User: The target is an EfeO-type cupredoxin-like domain-containing protein from candidate phyla bacteria, possibly just one domain of it: MNNQEGTIIEISGFKYNPSQLTVKPGETITVINNDLVGHTLTNDSGLFDTGLISNKNKVTFTAPENPGEYPFHCTPHPFMKGALTVQ

The starting design is an antibody Fv: VH: QVQLQQSGPELVKPGASVKISCKASGYTSEYDEVSWVKQRPGEGPEWIGRIFPNYGITSSTGKFKDKATLTADKSSNTAYIHLSSLTSEDSAVYFCARRDGRSLIEYWGQGTTLTVSS VL: DIQMTQSPASLSASVGEAVTITCRLSENISYYDAWYQQKQGKSPQLLVYRDRPSLEGVPSRFSGSGSGTQFSLKINSLQPEDFGTYYCQHTFKPPYTFGGGTKLEIK

A model of the two together, with the target as the first chain:
Amino acid sequence: MNNQEGTIIEISGFKYNPSQLTVKPGETITVINNDLVGHTLTNDSGLFDTGLISNKNKVTFTAPENPGEYPFHCTPHPFMKGALTVQ
Amino acid sequence: QVQLQQSGPELVKPGASVKISCKASGYTSEYDEVSWVKQRPGEGPEWIGRIFPNYGITSSTGKFKDKATLTADKSSNTAYIHLSSLTSEDSAVYFCARRDGRSLIEYWGQGTTLTVSS
Amino acid sequence: DIQMTQSPASLSASVGEAVTITCRLSENISYYDAWYQQKQGKSPQLLVYRDRPSLEGVPSRFSGSGSGTQFSLKINSLQPEDFGTYYCQHTFKPPYTFGGGTKLEIK
Repeated sequence: MNNQEGTIIEISGFKYNPSQLTVKPGETITVINNDLVGHTLTNDSGLFDTGLISNKNKVTFTAPENPGEYPFHCTPHPFMKGALTVQ
Repeated sequence: QVQLQQSGPELVKPGASVKISCKASGYTSEYDEVSWVKQRPGEGPEWIGRIFPNYGITSSTGKFKDKATLTADKSSNTAYIHLSSLTSEDSAVYFCARRDGRSLIEYWGQGTTLTVSS
Repeated sequence: DIQMTQSPASLSASVGEAVTITCRLSENISYYDAWYQQKQGKSPQLLVYRDRPSLEGVPSRFSGSGSGTQFSLKINSLQPEDFGTYYCQHTFKPPYTFGGGTKLEIK
């Protein structure tokens, strides 16, 4: 049975949707960029970084194994913020 | 169709401060980025810093941390660079550039010549 | 800070030739390149920005690439108006440093 959807973060309007989310250790997260300009999802402490995701592209990354809160931002657009809670 | 107009040339004495303005006419976006660049005669451009005017978020080269302060007035579509404790090393042309956050089209001001002499 | 080493510092070429200018970075980043043309006494003009190697209003003979630790600007079939000084810049994370420049002169 493959009825479960993976964890998805959509970027549009210079915002992450959702901007706050909770995942399990090691969970695969898909980031989709719906904006015309490129964006990243970059942990504030450098523990993960998607790199530049161009328009209409998506990338995946793996959530940290250690439980905790992992704030993130867009490197080109530091006003874009979110947080990943691993538990 | 954005035009950037910078304030006029400045001739000042060492130790003074100046504030250079960069006014945008035409459409601007909440995601615009305004950068400031210093260029001395015969040299290449040197990035000073940038501001996102709608958010007030700034970043600058460490060399300019105590020299330059970037601000913006959203209501007048004007960005500013404040330069303090001026020395002859600060004599240069100062450019502003505004990049539209959506289209990435970049507009440049005409430059402001700053001369610091005793 | 990411260091930008631009080469060559000067270049002499004839109308109709193709030239390539490079910029070596101290870090491995891709797709964060920018290239500018500056005429004497004028403000810089953007030619290439990130993964958009050509911008509206920029002649198609200008193209950029940025991979690994190197950014490149190629100018195909030089025109008389292409002479001036060219600068690379990275746009990854502040400070957005420039290269030292390449002065392109007519041969």

How does it sit?

Reply: It rests on the target's loops. With each chain numbered sequentially, heavy-chain Tyr31 hydrogen-bonds to the backbone of target Gly13 and lies against Phe14 and Phe79. In CDR-H2, Phe52 and Ile57 cover target Pro78 and Phe79, and Tyr55 also meets Phe79. Heavy-chain Leu104 touches target Val37, while light-chain Tyr32 and Arg50 reach target Leu52 and Pro76, respectively. All structures and binding outcomes here are computed, not measured.

User: What does heavy-chain Y31F do?

Reply: Predicted affinity falls. The ring still meets target Phe14 and Phe79, but without the hydroxyl, the hydrogen bond to Gly13 disappears. That bond probably matters, since a new contact between light-chain Tyr31 and target Leu52 does not compensate.

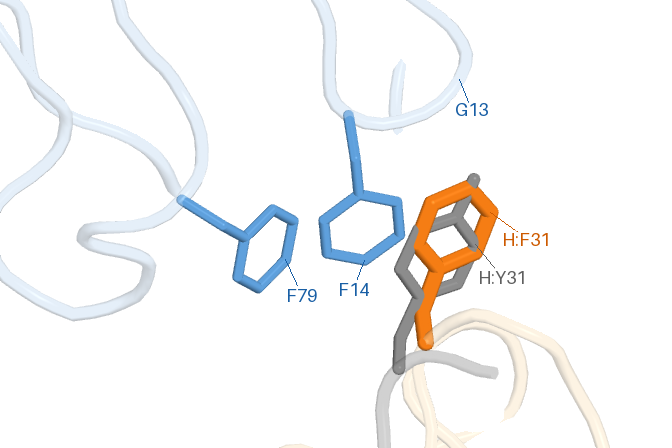
Heavy-chain Y31F, with the old side chain gray, the new one orange, and target Gly13, Phe14 and Phe79 blue. Here and below, any dashes link polar atoms that lie close in one sampled model; a bond that most other predictions lack is treated as absent in the text.

User: And heavy-chain F52K?

Reply: It is predicted to be strongly deleterious, and the mutant has no reliable docking arrangement. Phe52 covers target Pro78 and Phe79, a nonpolar surface that likely suits a ring much better than a flexible, charged lysine.

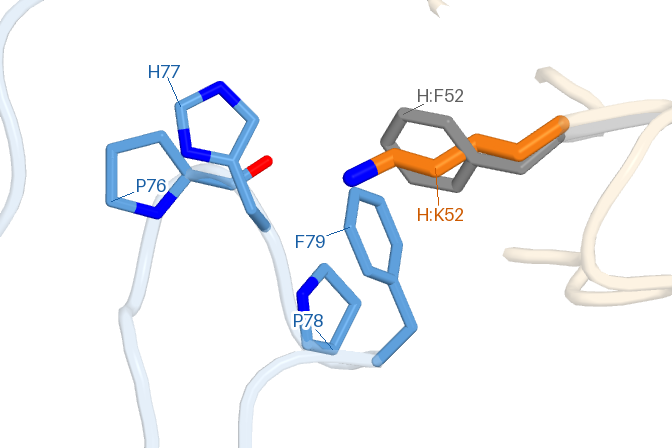
Heavy-chain F52K overlaid on the parent's pose, with target Pro76, His77, Pro78 and Phe79.

User: What about heavy-chain Y31W with light-chain D51P and K93R?

Reply: The combination is predicted to be neutral, so the parent sequence stays. Trp31 keeps target Phe14 but loses Gly13 and Phe79. Pro51 meets target Asn55, whereas Asp51 grazed Ser54, and position 93 still makes no lasting contact.

The pose also shifts: heavy-chain Arg50 hydrogen-bonds to the target Pro76 backbone, Phe52 trades Pro78 for His77, and Leu104 gains Leu36. These gains may offset the losses.

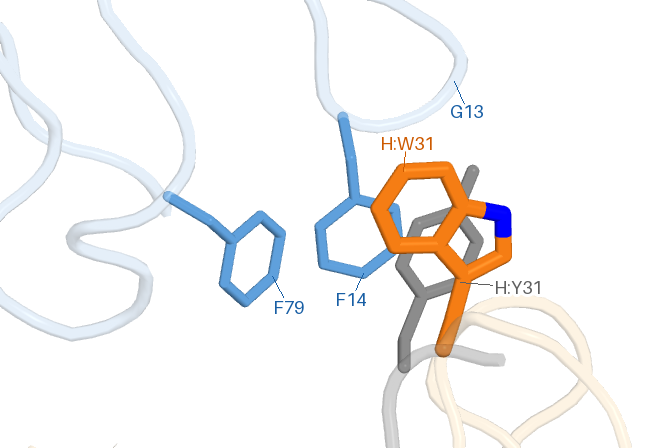
Heavy-chain Y31W beside target Gly13, Phe14 and Phe79.

User: How does heavy-chain I57T fare?

Reply: Predicted affinity is essentially unchanged, and the change is not kept. The smaller, more polar threonine retains target Pro78 but gives up Phe79, while light-chain Asp51 picks up target Leu52. Reaching Phe79 from position 57 seems dispensable.

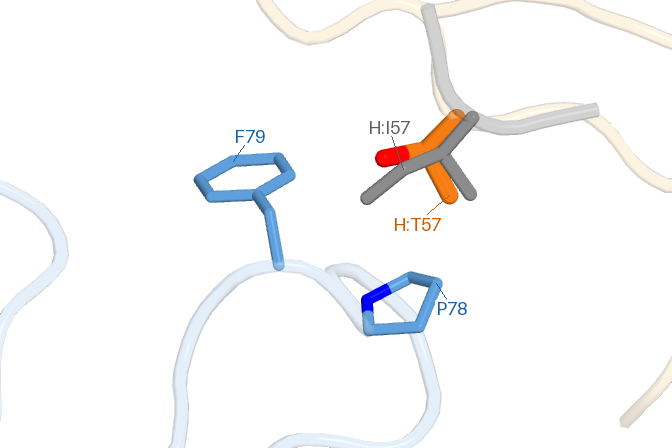
Heavy-chain I57T near target Pro78 and Phe79.

User: Suppose heavy-chain Y31W, F52D and L104H are combined?

Reply: That gives a large predicted loss, with no dependable pose. The original residues contact target Gly13, Phe14, Val37, Pro78 and Phe79. Aspartate against a nonpolar patch is a plausible culprit, echoing Lys52, but this mutant cannot separate the three changes.

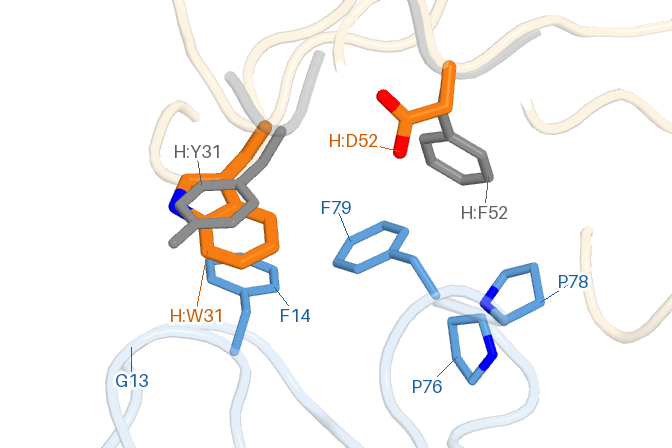
Heavy-chain Y31W and F52D superimposed on the parent's pose, with target Gly13, Phe14, Pro76, Pro78 and Phe79.

User: What happens with heavy-chain Y31L and Y55M plus light-chain Y32F?

Reply: Together they are expected to reduce affinity sharply, and the model cannot place the antibody with confidence. Two rings that meet target Phe79 are removed, along with the hydroxyl that bonds to Gly13 and that of the tyrosine beside Leu52. Any of these could contribute.

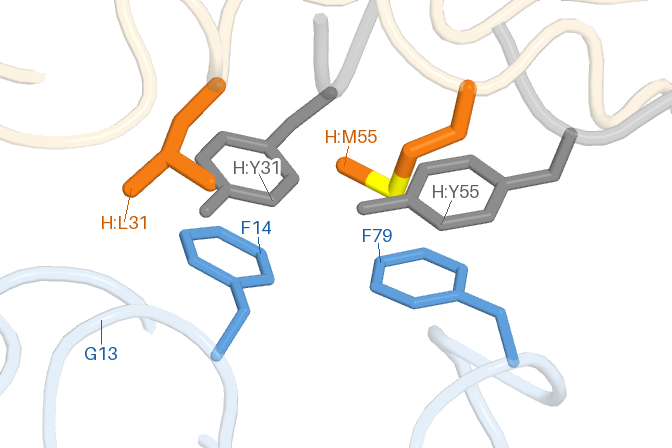
Heavy-chain Y31L and Y55M with target Gly13, Phe14 and Phe79.

User: And heavy-chain Y31A alone?

Reply: Predicted affinity falls steeply, and no convincing pose emerges. A methyl group can supply neither the hydrogen bond to target Gly13 nor the broad contact with Phe14 and Phe79. The loss exceeds that with Phe31, suggesting that the ring itself matters.

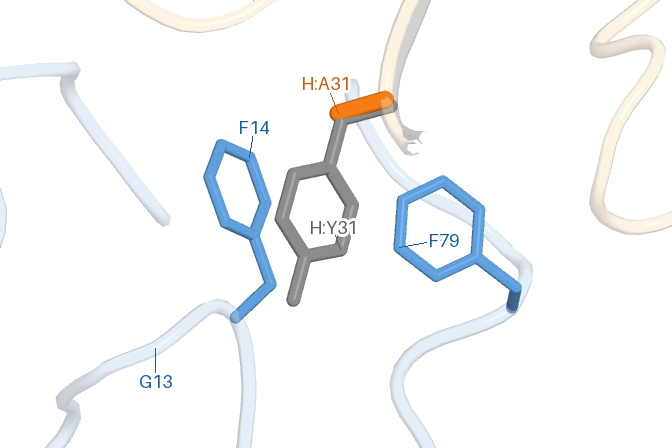
Heavy-chain Y31A placed on the parent's pose, beside target Gly13, Phe14 and Phe79.

User: What about heavy-chain Y31I?

Reply: This is predicted to be strongly deleterious too, leaving the binding mode uncertain. Isoleucine is hydrophobic, but branched and shorter than tyrosine. Target Phe14 and Phe79 apparently favor a flat aromatic partner.

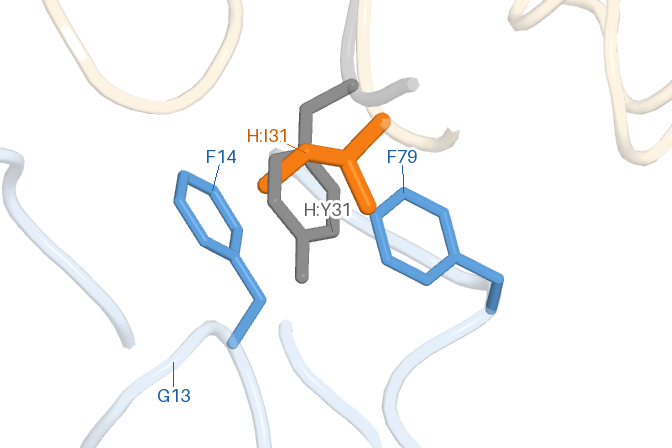
Heavy-chain Y31I with target Gly13, Phe14 and Phe79.

User: What does light-chain D51N do?

Reply: It is expected to reduce affinity. Asp51 only brushes target Ser54, and the uncharged asparagine has no consistent partner. Light-chain Tyr31, Tyr32 and Phe92 actually gain contacts with target Leu52, Pro76 and Thr75, respectively, so the contacts do not explain the loss.

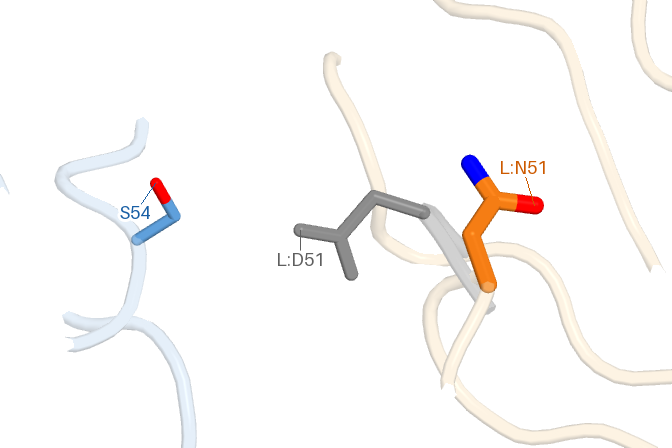
Light-chain D51N near target Ser54.

User: How about heavy-chain Y55F and I57V with light-chain S30I?

Reply: Predicted affinity rises, and this mutant becomes the parent sequence. Phe55 keeps the contact with target Phe79, Val57 holds Pro78 but drops Phe79, and light-chain position 30 has no stable contact before or after. Heavy-chain Phe52 gains target His77. A smaller, less polar CDR-H2 surface may fit better, but no single change can take the credit.

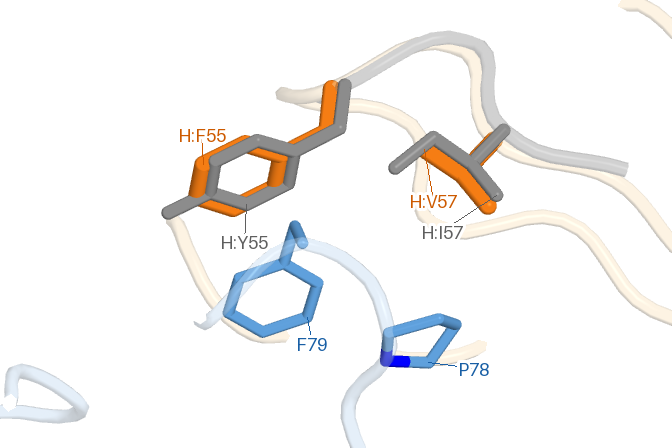
Heavy-chain I57V and Y55F beside target Pro78 and Phe79.

User: And light-chain F92Y?

Reply: It is predicted to be beneficial and joins the parent sequence. Phe92 touches only target Thr75, whereas Tyr92 also reaches Thr40, Leu52 and Pro76. The hydroxyl may help seat the ring on this partly polar surface, although no hydrogen bond from it is seen.

Elsewhere, light-chain Tyr32 gains a hydrogen bond to target His77, and light-chain Tyr31 meets Gly38. Heavy-chain Arg102 reaches target Phe14, while Phe52 loses His77.

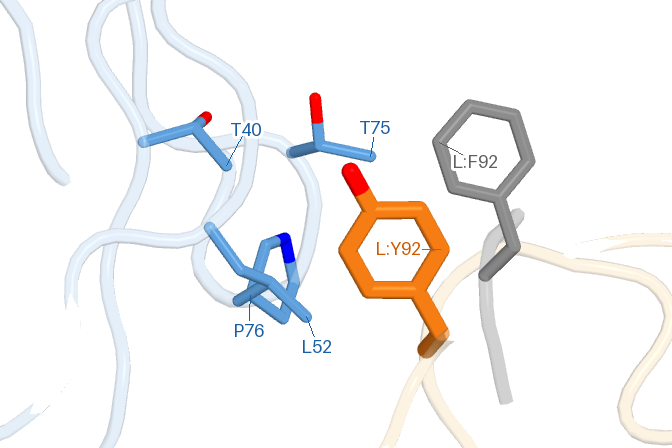
Light-chain F92Y among target Thr40, Leu52, Thr75 and Pro76.

User: What about heavy-chain F55I and R102V with light-chain Y31F?

Reply: The result is a large predicted loss, without a trustworthy pose. In the parent sequence, Phe55 meets target Phe79, Arg102 meets Phe14, and light-chain Tyr31 meets Gly38 and Ser54. Losing a ring, a long side chain and a hydroxyl may loosen all three spots, though their shares are unknown.

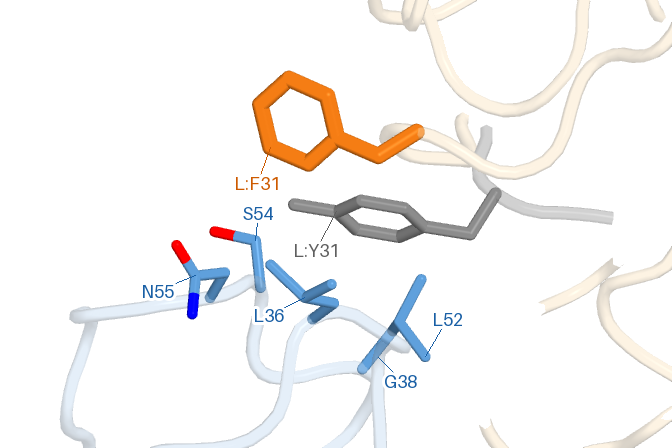
Light-chain Y31F with target Leu36, Gly38, Leu52, Ser54 and Asn55.

User: And heavy-chain V34I and V57I with light-chain Y32L?

Reply: Predicted affinity falls. Tyr32 hydrogen-bonds to target His77 and the Gly38 backbone and rests against Leu52 and Pro76, and leucine keeps none of this. Light-chain Tyr31 swaps target Gly38 for Leu52. Heavy-chain Ile57 regains target Phe79, and position 34 stays out of steady contact. Y32L is the likeliest cause, though it is not tested alone.

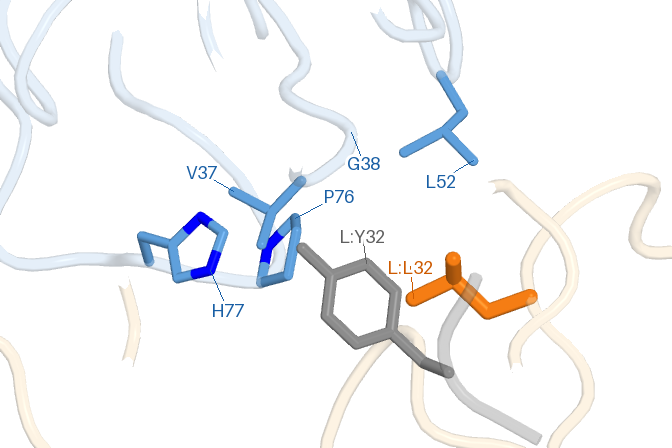
Light-chain Y32L with target Val37, Gly38, Leu52, Pro76 and His77.

User: What comes of heavy-chain Y31F and R102K with light-chain Y92S?

Reply: This mutant is predicted to be deleterious. Phe31 keeps its packing but again lacks the bond to target Gly13. Lys102 only skims target Phe14, Leu36 and Val37, and Ser92 just grazes Thr75, suggesting that a hydroxyl without the ring is insufficient.

Light-chain Tyr32 also loses target Pro76 and His77, and Lys93 loses Thr75, although heavy-chain Phe52 regains His77. All three changes may contribute.

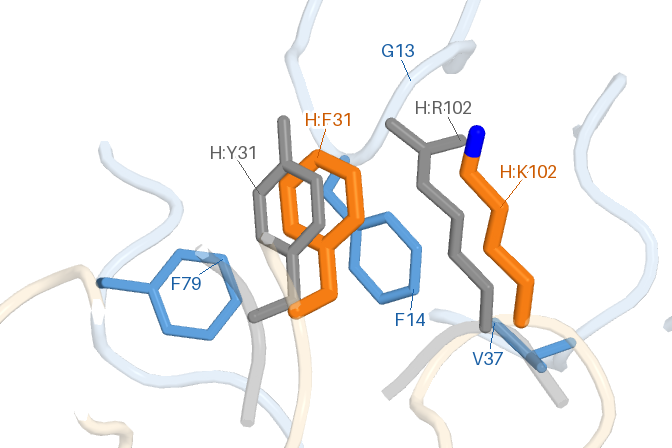
Heavy-chain Y31F and R102K with target Gly13, Phe14, Val37 and Phe79.

User: What does light-chain P94D do?

Reply: It brings a predicted gain and is carried forward. Neither residue makes lasting contact with the target, so the contacts offer no explanation. Replacing proline might let CDR-L3 settle differently near Tyr92, but that is conjecture.

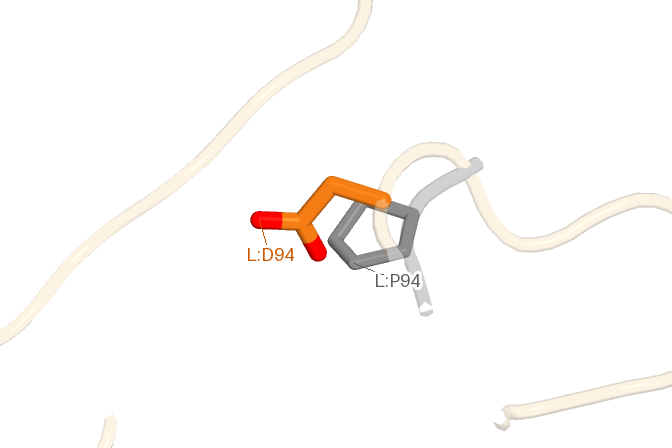
Light-chain P94D, with no target residue close enough to be drawn.

User: Which design is best overall?

Reply: The one carrying heavy-chain Y55F and I57V with light-chain S30I, F92Y and P94D. Its interface is modeled with confidence, and its predicted affinity is far above that of the start.

Its sequence is: VH: QVQLQQSGPELVKPGASVKISCKASGYTSEYDEVSWVKQRPGEGPEWIGRIFPNFGVTSSTGKFKDKATLTADKSSNTAYIHLSSLTSEDSAVYFCARRDGRSLIEYWGQGTTLTVSS VL: DIQMTQSPASLSASVGEAVTITCRLSENIIYYDAWYQQKQGKSPQLLVYRDRPSLEGVPSRFSGSGSGTQFSLKINSLQPEDFGTYYCQHTYKDPYTFGGGTKLEIK

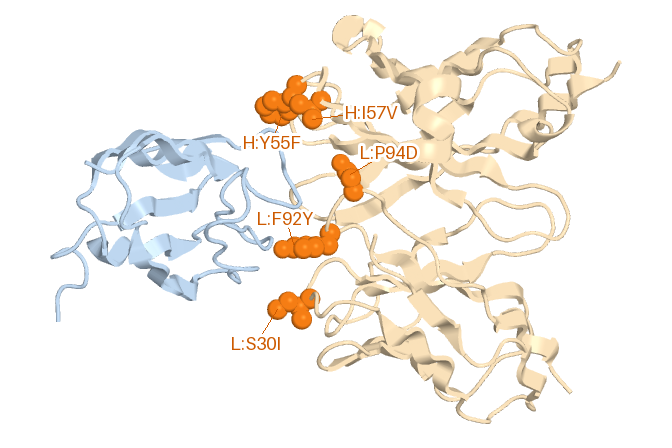
The final complex, with the target pale blue, the binder pale orange, and side chains that differ from the start as orange spheres.

User: So what does this target want from a binder?

Reply: The predictions favor aromatic residues against its loops. On the heavy chain, that means tyrosine at 31, bonding to target Gly13 and covering Phe14 and Phe79, and phenylalanine at 52 over Pro78 and Phe79. The best design supports these with Phe55, Val57 at a fairly tolerant position, Arg102 on target Phe14 and Leu104 on Val37.

On the light chain, they favor tyrosine at 92 across target Thr40, Leu52, Thr75 and Pro76. The best design also keeps Tyr32, which bonds to the target Gly38 backbone, and Tyr31 against Leu52 and Ser54. Aspartate is favored over asparagine at 51 and over proline at 94, for reasons the contacts do not reveal.

The predictions argue against small or aliphatic residues at heavy-chain 31, removing its hydroxyl, and charge at heavy-chain 52. Less certainly, because the evidence comes from combined changes, they also discourage giving up the rings at heavy-chain 55 and light-chain 32 and 92.